Side-chain swaps in a minibinder against a cupin domain

Our target is a cupin type-2 domain-containing protein from the Nitrospinae/Tectomicrobia group.

Target sequence: MPIHKIFEMDKHKEDVSPEAEIQRVKGDLMKAGIVVYKKDKGAPPHCHPNDEQFNLILEGRRVMILDDVVVVAGPGDLIHIPRGSVHGGGASLDEQSVFFAVKSPAGSGVMGEDYQAVDNAEELVRKVEEKVAEIRAADANGG

Starting binder: DDDDELEELEELLDQVEEFIEKENTILLRFVAAELKIVRNIRRTNGNSERVRRWIRRAIRPARRIVRRVLRRHRRRRQ

Structure prediction before any mutation:
């Protein structure tokens, strides 16, 4: 079926994204879908040796790690995650964040070999915590 | 020993979820997410030596964080 009413599809959780609600279609070369993370939720810092991703933020703001850098992305921002790049550690700043994710190859994300935790995960997460606190304090002051 | 690892993961996850109810931090939520990922991979990929080796490597940072939080939490309760 070439047309998918993706927001009407059943939501599911995936093995490597247990904190997300996902509606995804898998093609031959790539897979694409909607990912929802509620407030403060996100994936742990990790990398995919064989996976390249683009995430287009549709709703809400996310604070996340990309290669040891803390980035903030909001609606309209397109996040490019090259193969092997450390990412995640992220958190939804708002009640939820919603993004359209495209991944290639379509078979990625199976088994631990395509999902790898990183040894410095705690350091990266603390950077995210600091940025979230900074943003929330600024929001409270600036209104 | 194989089932013991899964039971340890479930126990650690339960402890983390309990801590989150008391002190909801982004760090603790990431620990919970990582433990859930490890559990899911263990359940769906079996218990080969390759999977066990992967699990041990993957949970090392999370286990370290949990033990530190446990020590801090116990001191607060006195």
């Amino acid at each position: 079926m070439p047309i998918h009413k993706i927001f009407e599809m059943d939501k599911h959780k995936e093995d490597v994204s247990p904190e997300a609600e996902i509606q995804r279609v898998k093609g031959d070369l790539m897979k694409a879908g909607i990912v929802v993370y509620k407030k403060d939720k996100g994936a742990p810092p990790h990398c995919h040796p064989n996976d390249e991703q683009f995430n287009l933020i549709l709703e809400g703001r996310r604070v996340m790690i990309l290669d040891d850098v803390v980035v903030v992305a909001g609606p309209g921002d397109l996040i490019h995650i090259p193969r092997g790049s450390v990412h995640g550690g992220g958190a939804s700043l708002d009640e939820q964040s919603v993004f359209f994710a495209v991944k290639s190859p379509a078979g990625s994300g199976v088994m631990g070999e395509d999902y790898q935790a990183v040894d410095n995960a705690e350091e990266l997460v603390r950077k995210v915590e600091e940025k979230v606190a900074e943003i929330r304090a600024a929001d409270a002051n600036g209104g | 020993d194989d089932d013991d690892e899964l039971e340890e993961l479930e126990e650690l996850l339960d402890q983390v979820e309990e801590f989150i109810e008391k002190e909801n931090t982004i760090l603790l939520r990431f620990v919970a997410a990582e433990l859930k990922i490890v559990r899911n991979i263990r359940r769906t990929n079996g218990n080969s030596e390759r999977v066990r080796r992967w699990i041990r490597r993957a949970i090392r940072p999370a286990r370290r964080i949990v033990r530190r939080v446990l020590r801090r939490h116990r001191r607060r309760r006195q």

Every structure and every change in binding that I describe is a prediction, with nothing measured.

We begin with R29K, on the binder's second helix. Placed in the parent, meaning the best design so far, it shifts predicted binding very unfavorably. The binder's R29 sits near the target's K41, a like charge, and with lysine there the binder finds no reliable placement. The swap preserves the charge, so the contacts don't explain the loss.

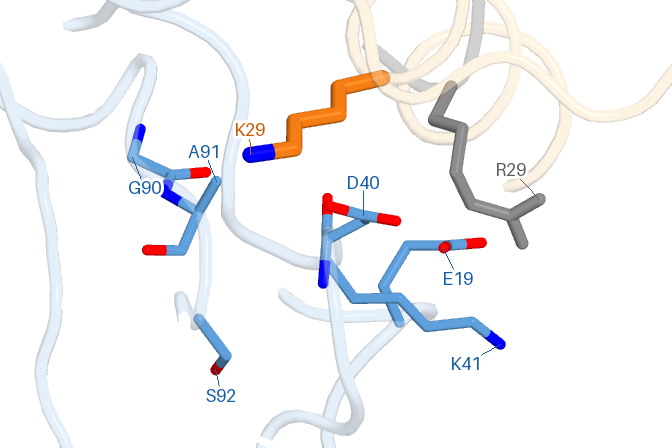
R29K laid onto the parent's pose near the target's E19, D40 and K41, with the old side chain gray, the new one orange and target residues blue. In every panel, a dashed line is a polar contact in that particular model; a bond that most other predictions lack is treated as absent in the text.

With R29E and P61E together, the binder's predicted hold loosens sharply. On paper, glutamate at 29 should suit the target's K41, while glutamate at 61, on the third helix, puts an acid where proline grazed the target's V118 and acidic D119. No dependable complex emerges, and we can't divide the blame.

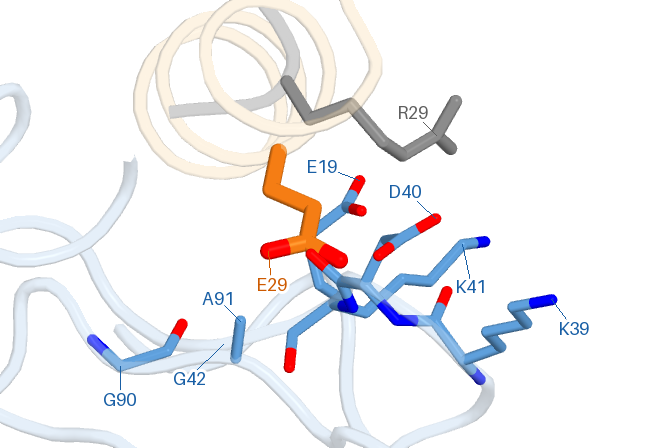
R29E laid onto the parent's pose, near the target's E19, D40 and K41.

After I26V and I37T, the binder is expected to hold on far more loosely than the parent does. Its I26 lay against the target's A91, E129 and V132, and its I37 against V16, P18, P44 and Y115. Both swaps remove nonpolar surface, which may be why the docking becomes uncertain, though either could be responsible.

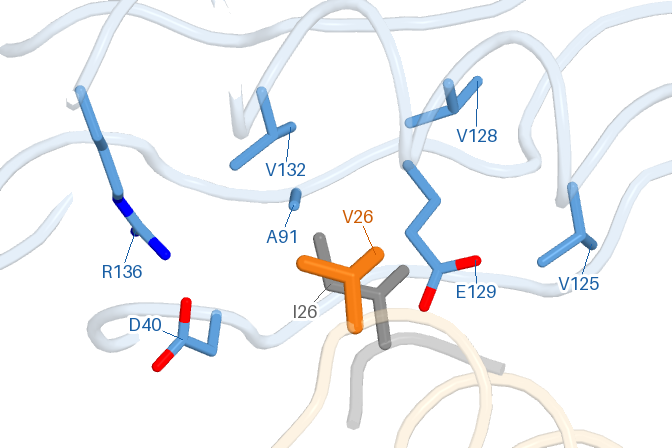
I26V, with the target's A91, V125, E129 and V132.

With R29I, the modelled complex seems much more loosely bound. Isoleucine removes the like charge beside the target's K41, yet gives no trustworthy pose. Keeping, reversing and removing the charge have all fared badly, so I suspect something particular to arginine matters here.

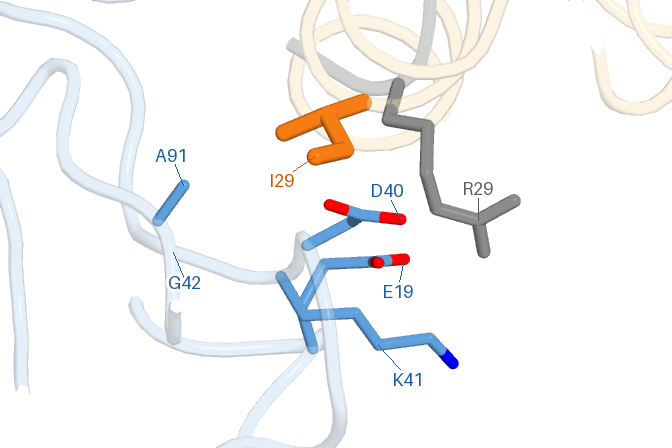
R29I laid onto the parent's pose, beside the target's E19, D40 and K41.

My guess from the prediction is that I26R strengthens binding. Isoleucine offered only packing. Arginine lies against the target's V125 and E129, forms salt bridges with D40 and E129, and hydrogen bonds to the D40 backbone. Its long stem and charged tip seem to suit a nonpolar patch flanked by acids. The binder's R29 also reaches the D40 backbone, although its L27 gives up a backbone hydrogen bond to the target's E129. This variant becomes the parent.

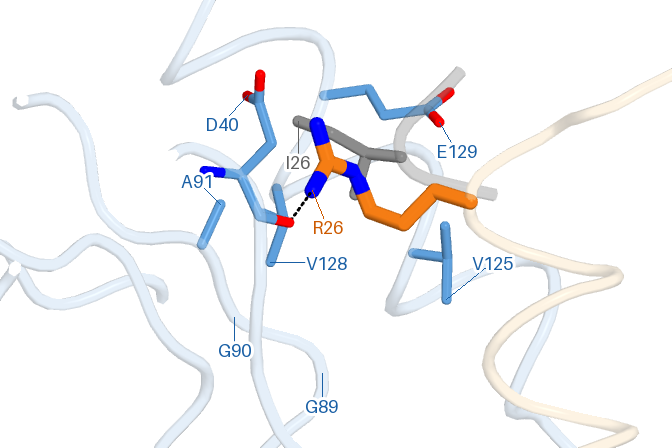
I26R among the target's D40, V125 and E129.

For L27M with A58R, the predicted interface is likely worse than the parent's. Methionine retains leucine's contacts with the target's E122 and V125 and adds A121, while arginine rests on the target's A117, which alanine only brushed. Elsewhere, the binder's E34, I41 and P61 lose packing on the target's P44, Y115 and V118, respectively. Perhaps the longer side chains disturb the fit, but neither is tested alone.

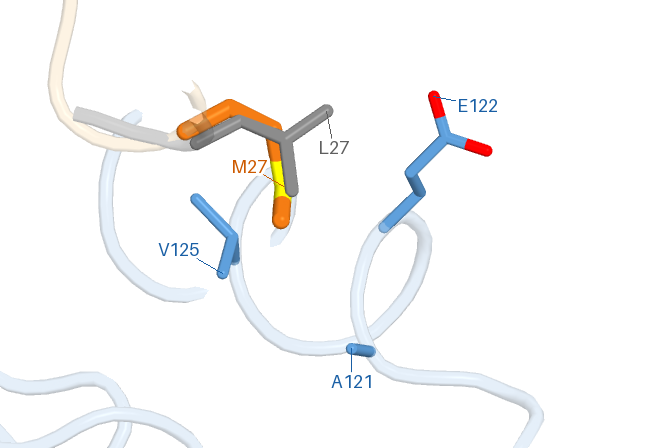
L27M beside the target's A121, E122 and V125.

R26L, placed in the parent, shifts computed binding unfavorably. Leucine settles against the target's A91, V128 and E129, and backbone hydrogen bonds to E129 appear, but both of arginine's salt bridges go. Nonpolar bulk is apparently a poor substitute between two acids.

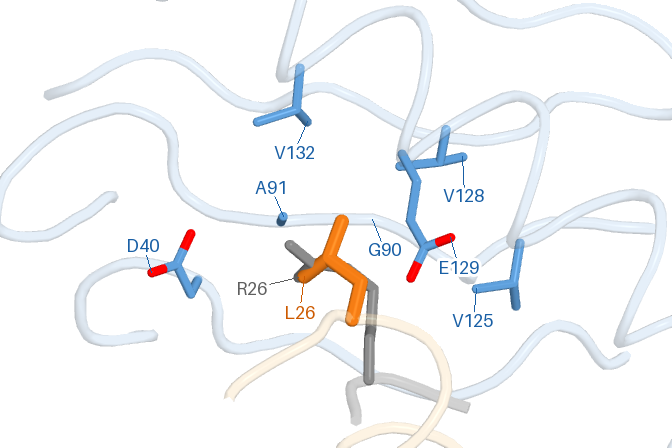
R26L, with the target's D40, A91, V128 and E129.

With R26A, the modelled hold on the target loosens. Alanine hardly reaches the target's V125 and E129, so we forfeit most of the packing along with the salt bridges. Together with leucine, this suggests that position 26 needs both reach and positive charge.

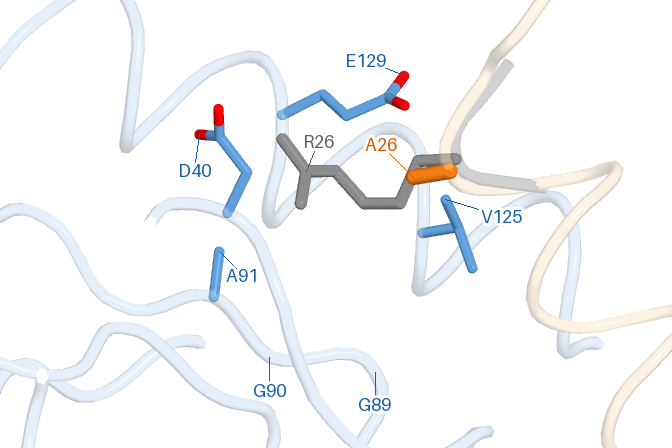
R26A near the target's D40, V125 and E129.

After P61Y, the binder is predicted to hold on more loosely than the parent does. Proline fits against the target's V118 and D119, whereas tyrosine leaves the binder's position in doubt. The large ring may simply lack room.

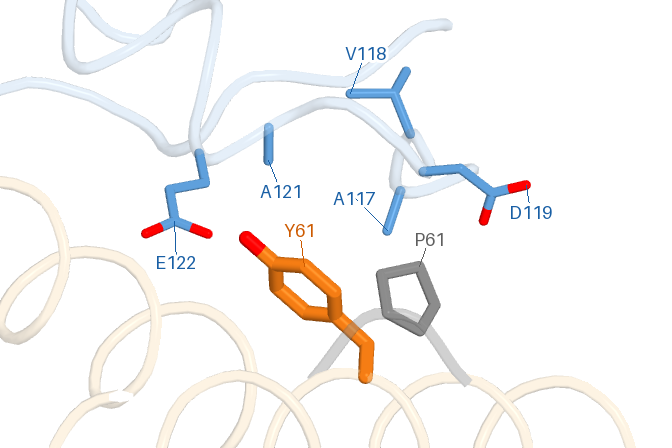
P61Y beside the target's V118, D119 and A121.

With E34R, the computed complex seems far more loosely bound. The binder's glutamate, on the second helix, was nestled against the target's P44, Y115 and A117. Arginine is longer and oppositely charged, and no convincing arrangement is found. Size or charge could be the trouble.

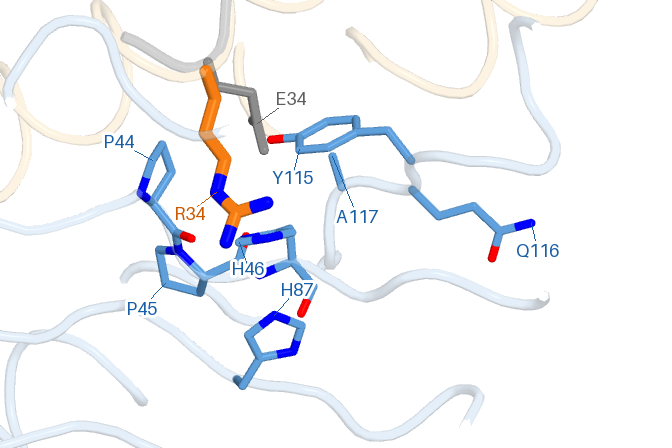
E34R laid onto the parent's pose, among the target's P44, Y115 and A117.

Going by the model, my guess is that E34A weakens binding. Alanine cannot crowd the target's P44 and Y115, yet the pose is again unreliable. So avoiding bulk isn't enough, and the acidic group itself may be useful.

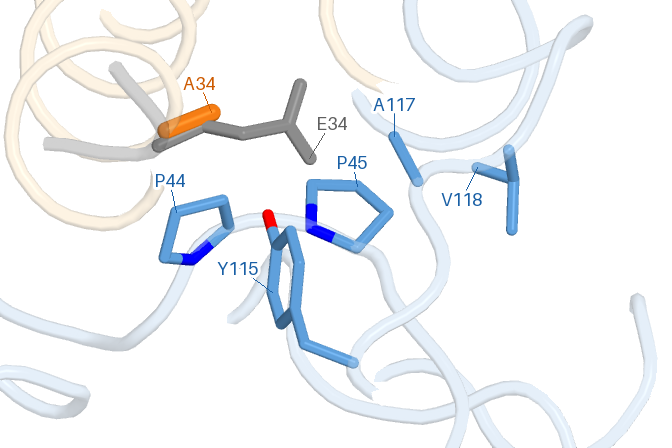
E34A facing the target's P44, Y115 and A117.

The interface computed for A58K is likely much worse than the parent's. Alanine on the third helix only skims the target's A117, and with lysine we get no credible docking. Both variants with a long, basic residue here have lost ground, which hints at limited space, although the earlier one also carried L27M.

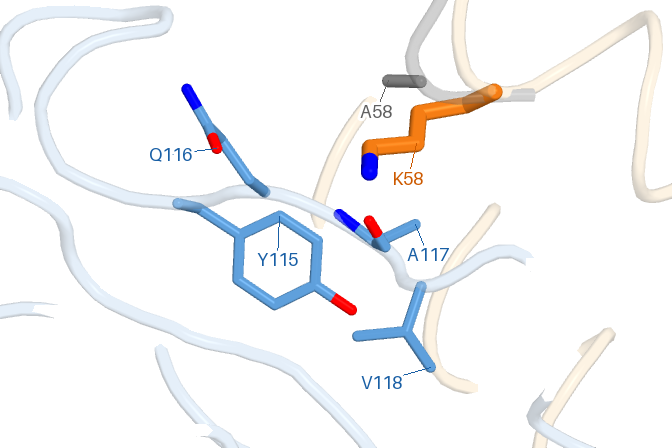
A58K laid onto the parent's pose, near the target's Q116, A117 and V118.

A33T and E34D, placed together in the parent, shift predicted binding favorably. Threonine keeps alanine's contacts with the target's P18 and P44. Aspartate stays on P44, lets go of A117, and hydrogen bonds to Y115, where the parent's glutamate only packed. The binder's I37 and I41 lose some packing. The shorter acid may be better placed for that hydrogen bond, but the credit belongs to the pair, and we carry both forward.

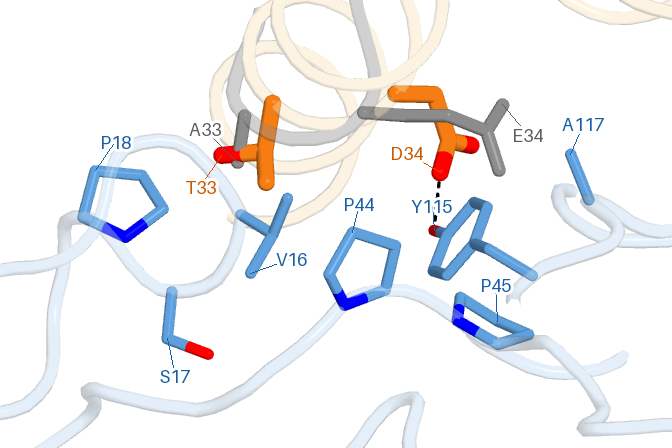
A33T and E34D, with the target's P18, P44 and Y115.

With F30M, the binder's hold is expected to loosen. Phenylalanine, on the second helix, covers the target's G42, A43, P44, P45, G89 and V125, and methionine keeps all of these except P45. The binder's R26 also loses its salt bridge to the target's E129, and its R29 loses its links to the target's E19 and D40. I infer that a flat, rigid ring suits this glycine- and proline-rich surface and steadies its neighbors.

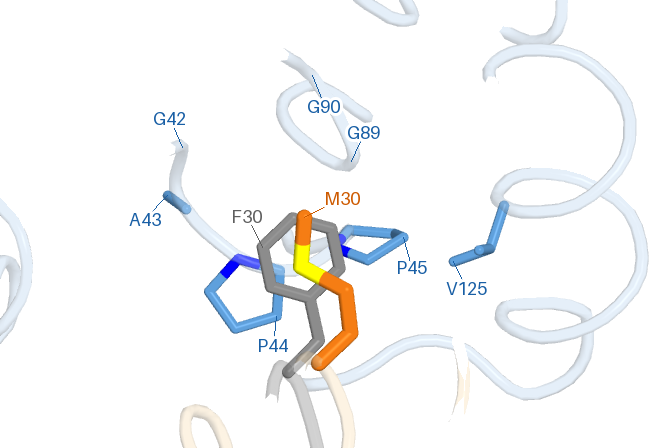
F30M against the target's G42, P44, P45, G89 and V125.

After D34I and N45L, the modelled binder holds on much more loosely than the parent does. Isoleucine cannot make aspartate's hydrogen bond to the target's Y115, and leucine replaces an asparagine that had little contact with the target's M111. The pose becomes uncertain. That fits a preference for an acid at 34, though N45L may contribute.

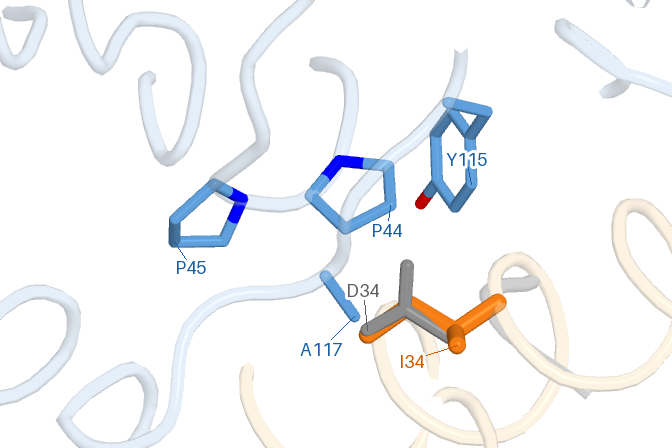
D34I near the target's P44, Y115 and A117.

With W54N, the predicted complex seems far more tightly bound. Tryptophan, on the third helix, leaned on the target's M111 and G112. Asparagine instead hydrogen bonds to the backbone of Y115 and A117. Along the same helix, the binder's R57 now meets the target's A117, and its R60 forms a salt bridge with the target's D119. A small amide suits exposed backbone, and removing the big ring may let the helix settle against this loop. This is our new parent.

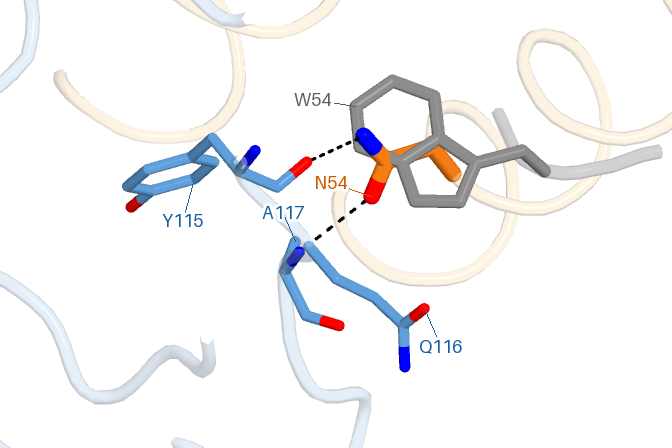
W54N, with the old binder laid onto the new pose, beside the target's Y115, Q116 and A117.

My guess from the computation is that N40Q leaves binding about unchanged. Asparagine, on the second helix, was only just in touch with the target's D15 and M111, and glutamine packs against M111. The binder's I41 gains the target's Y115 while its F30 loses the target's P45, so the small changes may cancel. We keep the parent.

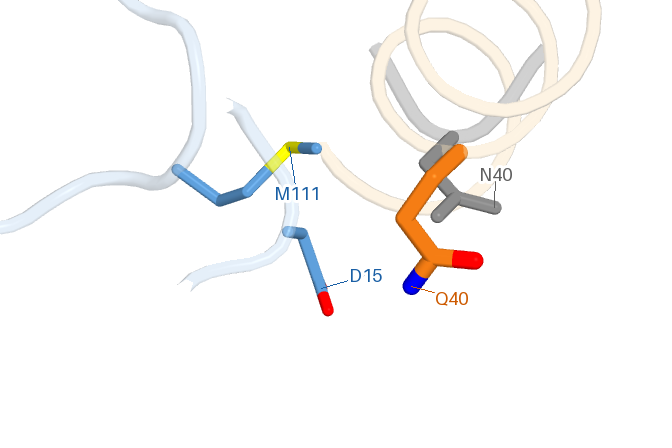
N40Q near the target's D15 and M111.

The modelled interface for R29W is likely worse than the parent's. In this parent, arginine forms a salt bridge with the target's E19 and a hydrogen bond to the D40 backbone. Tryptophan packs on E19 and hydrogen bonds to it, but gives up the charge pairing and the link to D40. Arginine's ability to serve both partners may outweigh its closeness to the target's K41.

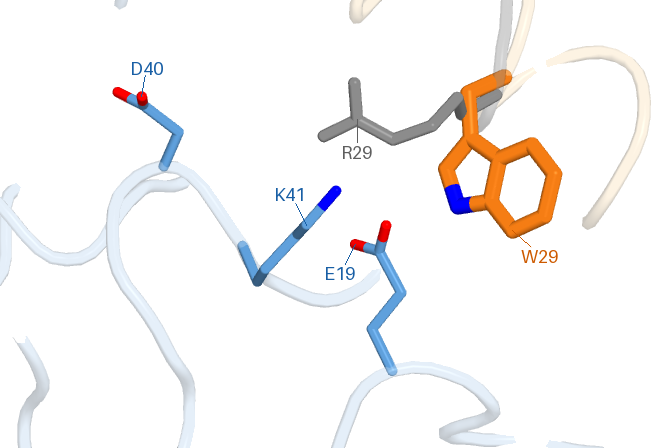
R29W among the target's E19, D40 and K41.

N45Q, placed in the parent, leaves predicted binding about where it was. Asparagine grazes the target's V110 and M111, and glutamine extends that faint contact to G112 and E113. Neither engages firmly, which probably explains the indifference, and the parent stays.

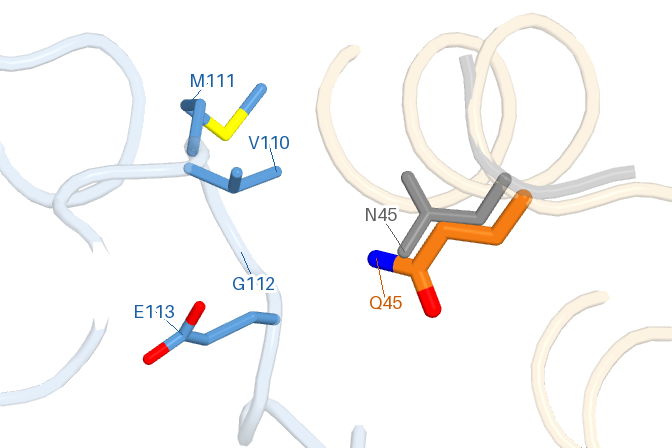
N45Q beside the target's V110, M111, G112 and E113.

The best design overall therefore carries I26R, A33T, E34D and W54N. It is predicted to bind far better than the starting binder, with a confidently modelled interface.

Final binder: DDDDELEELEELLDQVEEFIEKENTRLLRFVATDLKIVRNIRRTNGNSERVRRNIRRAIRPARRIVRRVLRRHRRRRQ

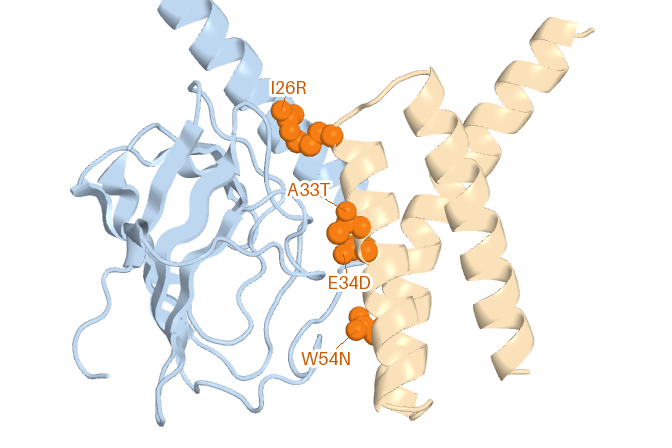
The whole final complex, with the target pale blue, the binder pale orange and the side chains that differ from the start as orange spheres.

So what does this target want? On the binder's second helix, the predictions favor arginine at 26, bridging the target's D40 and E129, and arginine at 29, reaching E19 and the D40 backbone. They favor an aromatic ring at 30 over the target's G42 to P45, and an acid at 34 by the target's Y115, with aspartate doing best in company with threonine at 33. The binder's L27 and I37 supply nonpolar packing, though neither was changed alone.

On the third helix, they favor a small polar residue at 54, where asparagine bonds to the backbone of the target's Y115 and A117, and compact residues at 58 and 61. The binder's R57 lies along that same loop, and its R60 and R68 pair with the target's D119 and E122, although these three arginines were never varied.

The predictions argue against replacing R26 or R29, trading the ring at 30 for methionine, removing the acid at 34, and putting bulky side chains at 54, 58 or 61. Lengthening the amides at 40 and 45 makes little difference. Overall, they favor a binder that covers the target's proline-rich patch, meets its acids with arginines, and offers hydrogen bonds to its exposed loop backbone.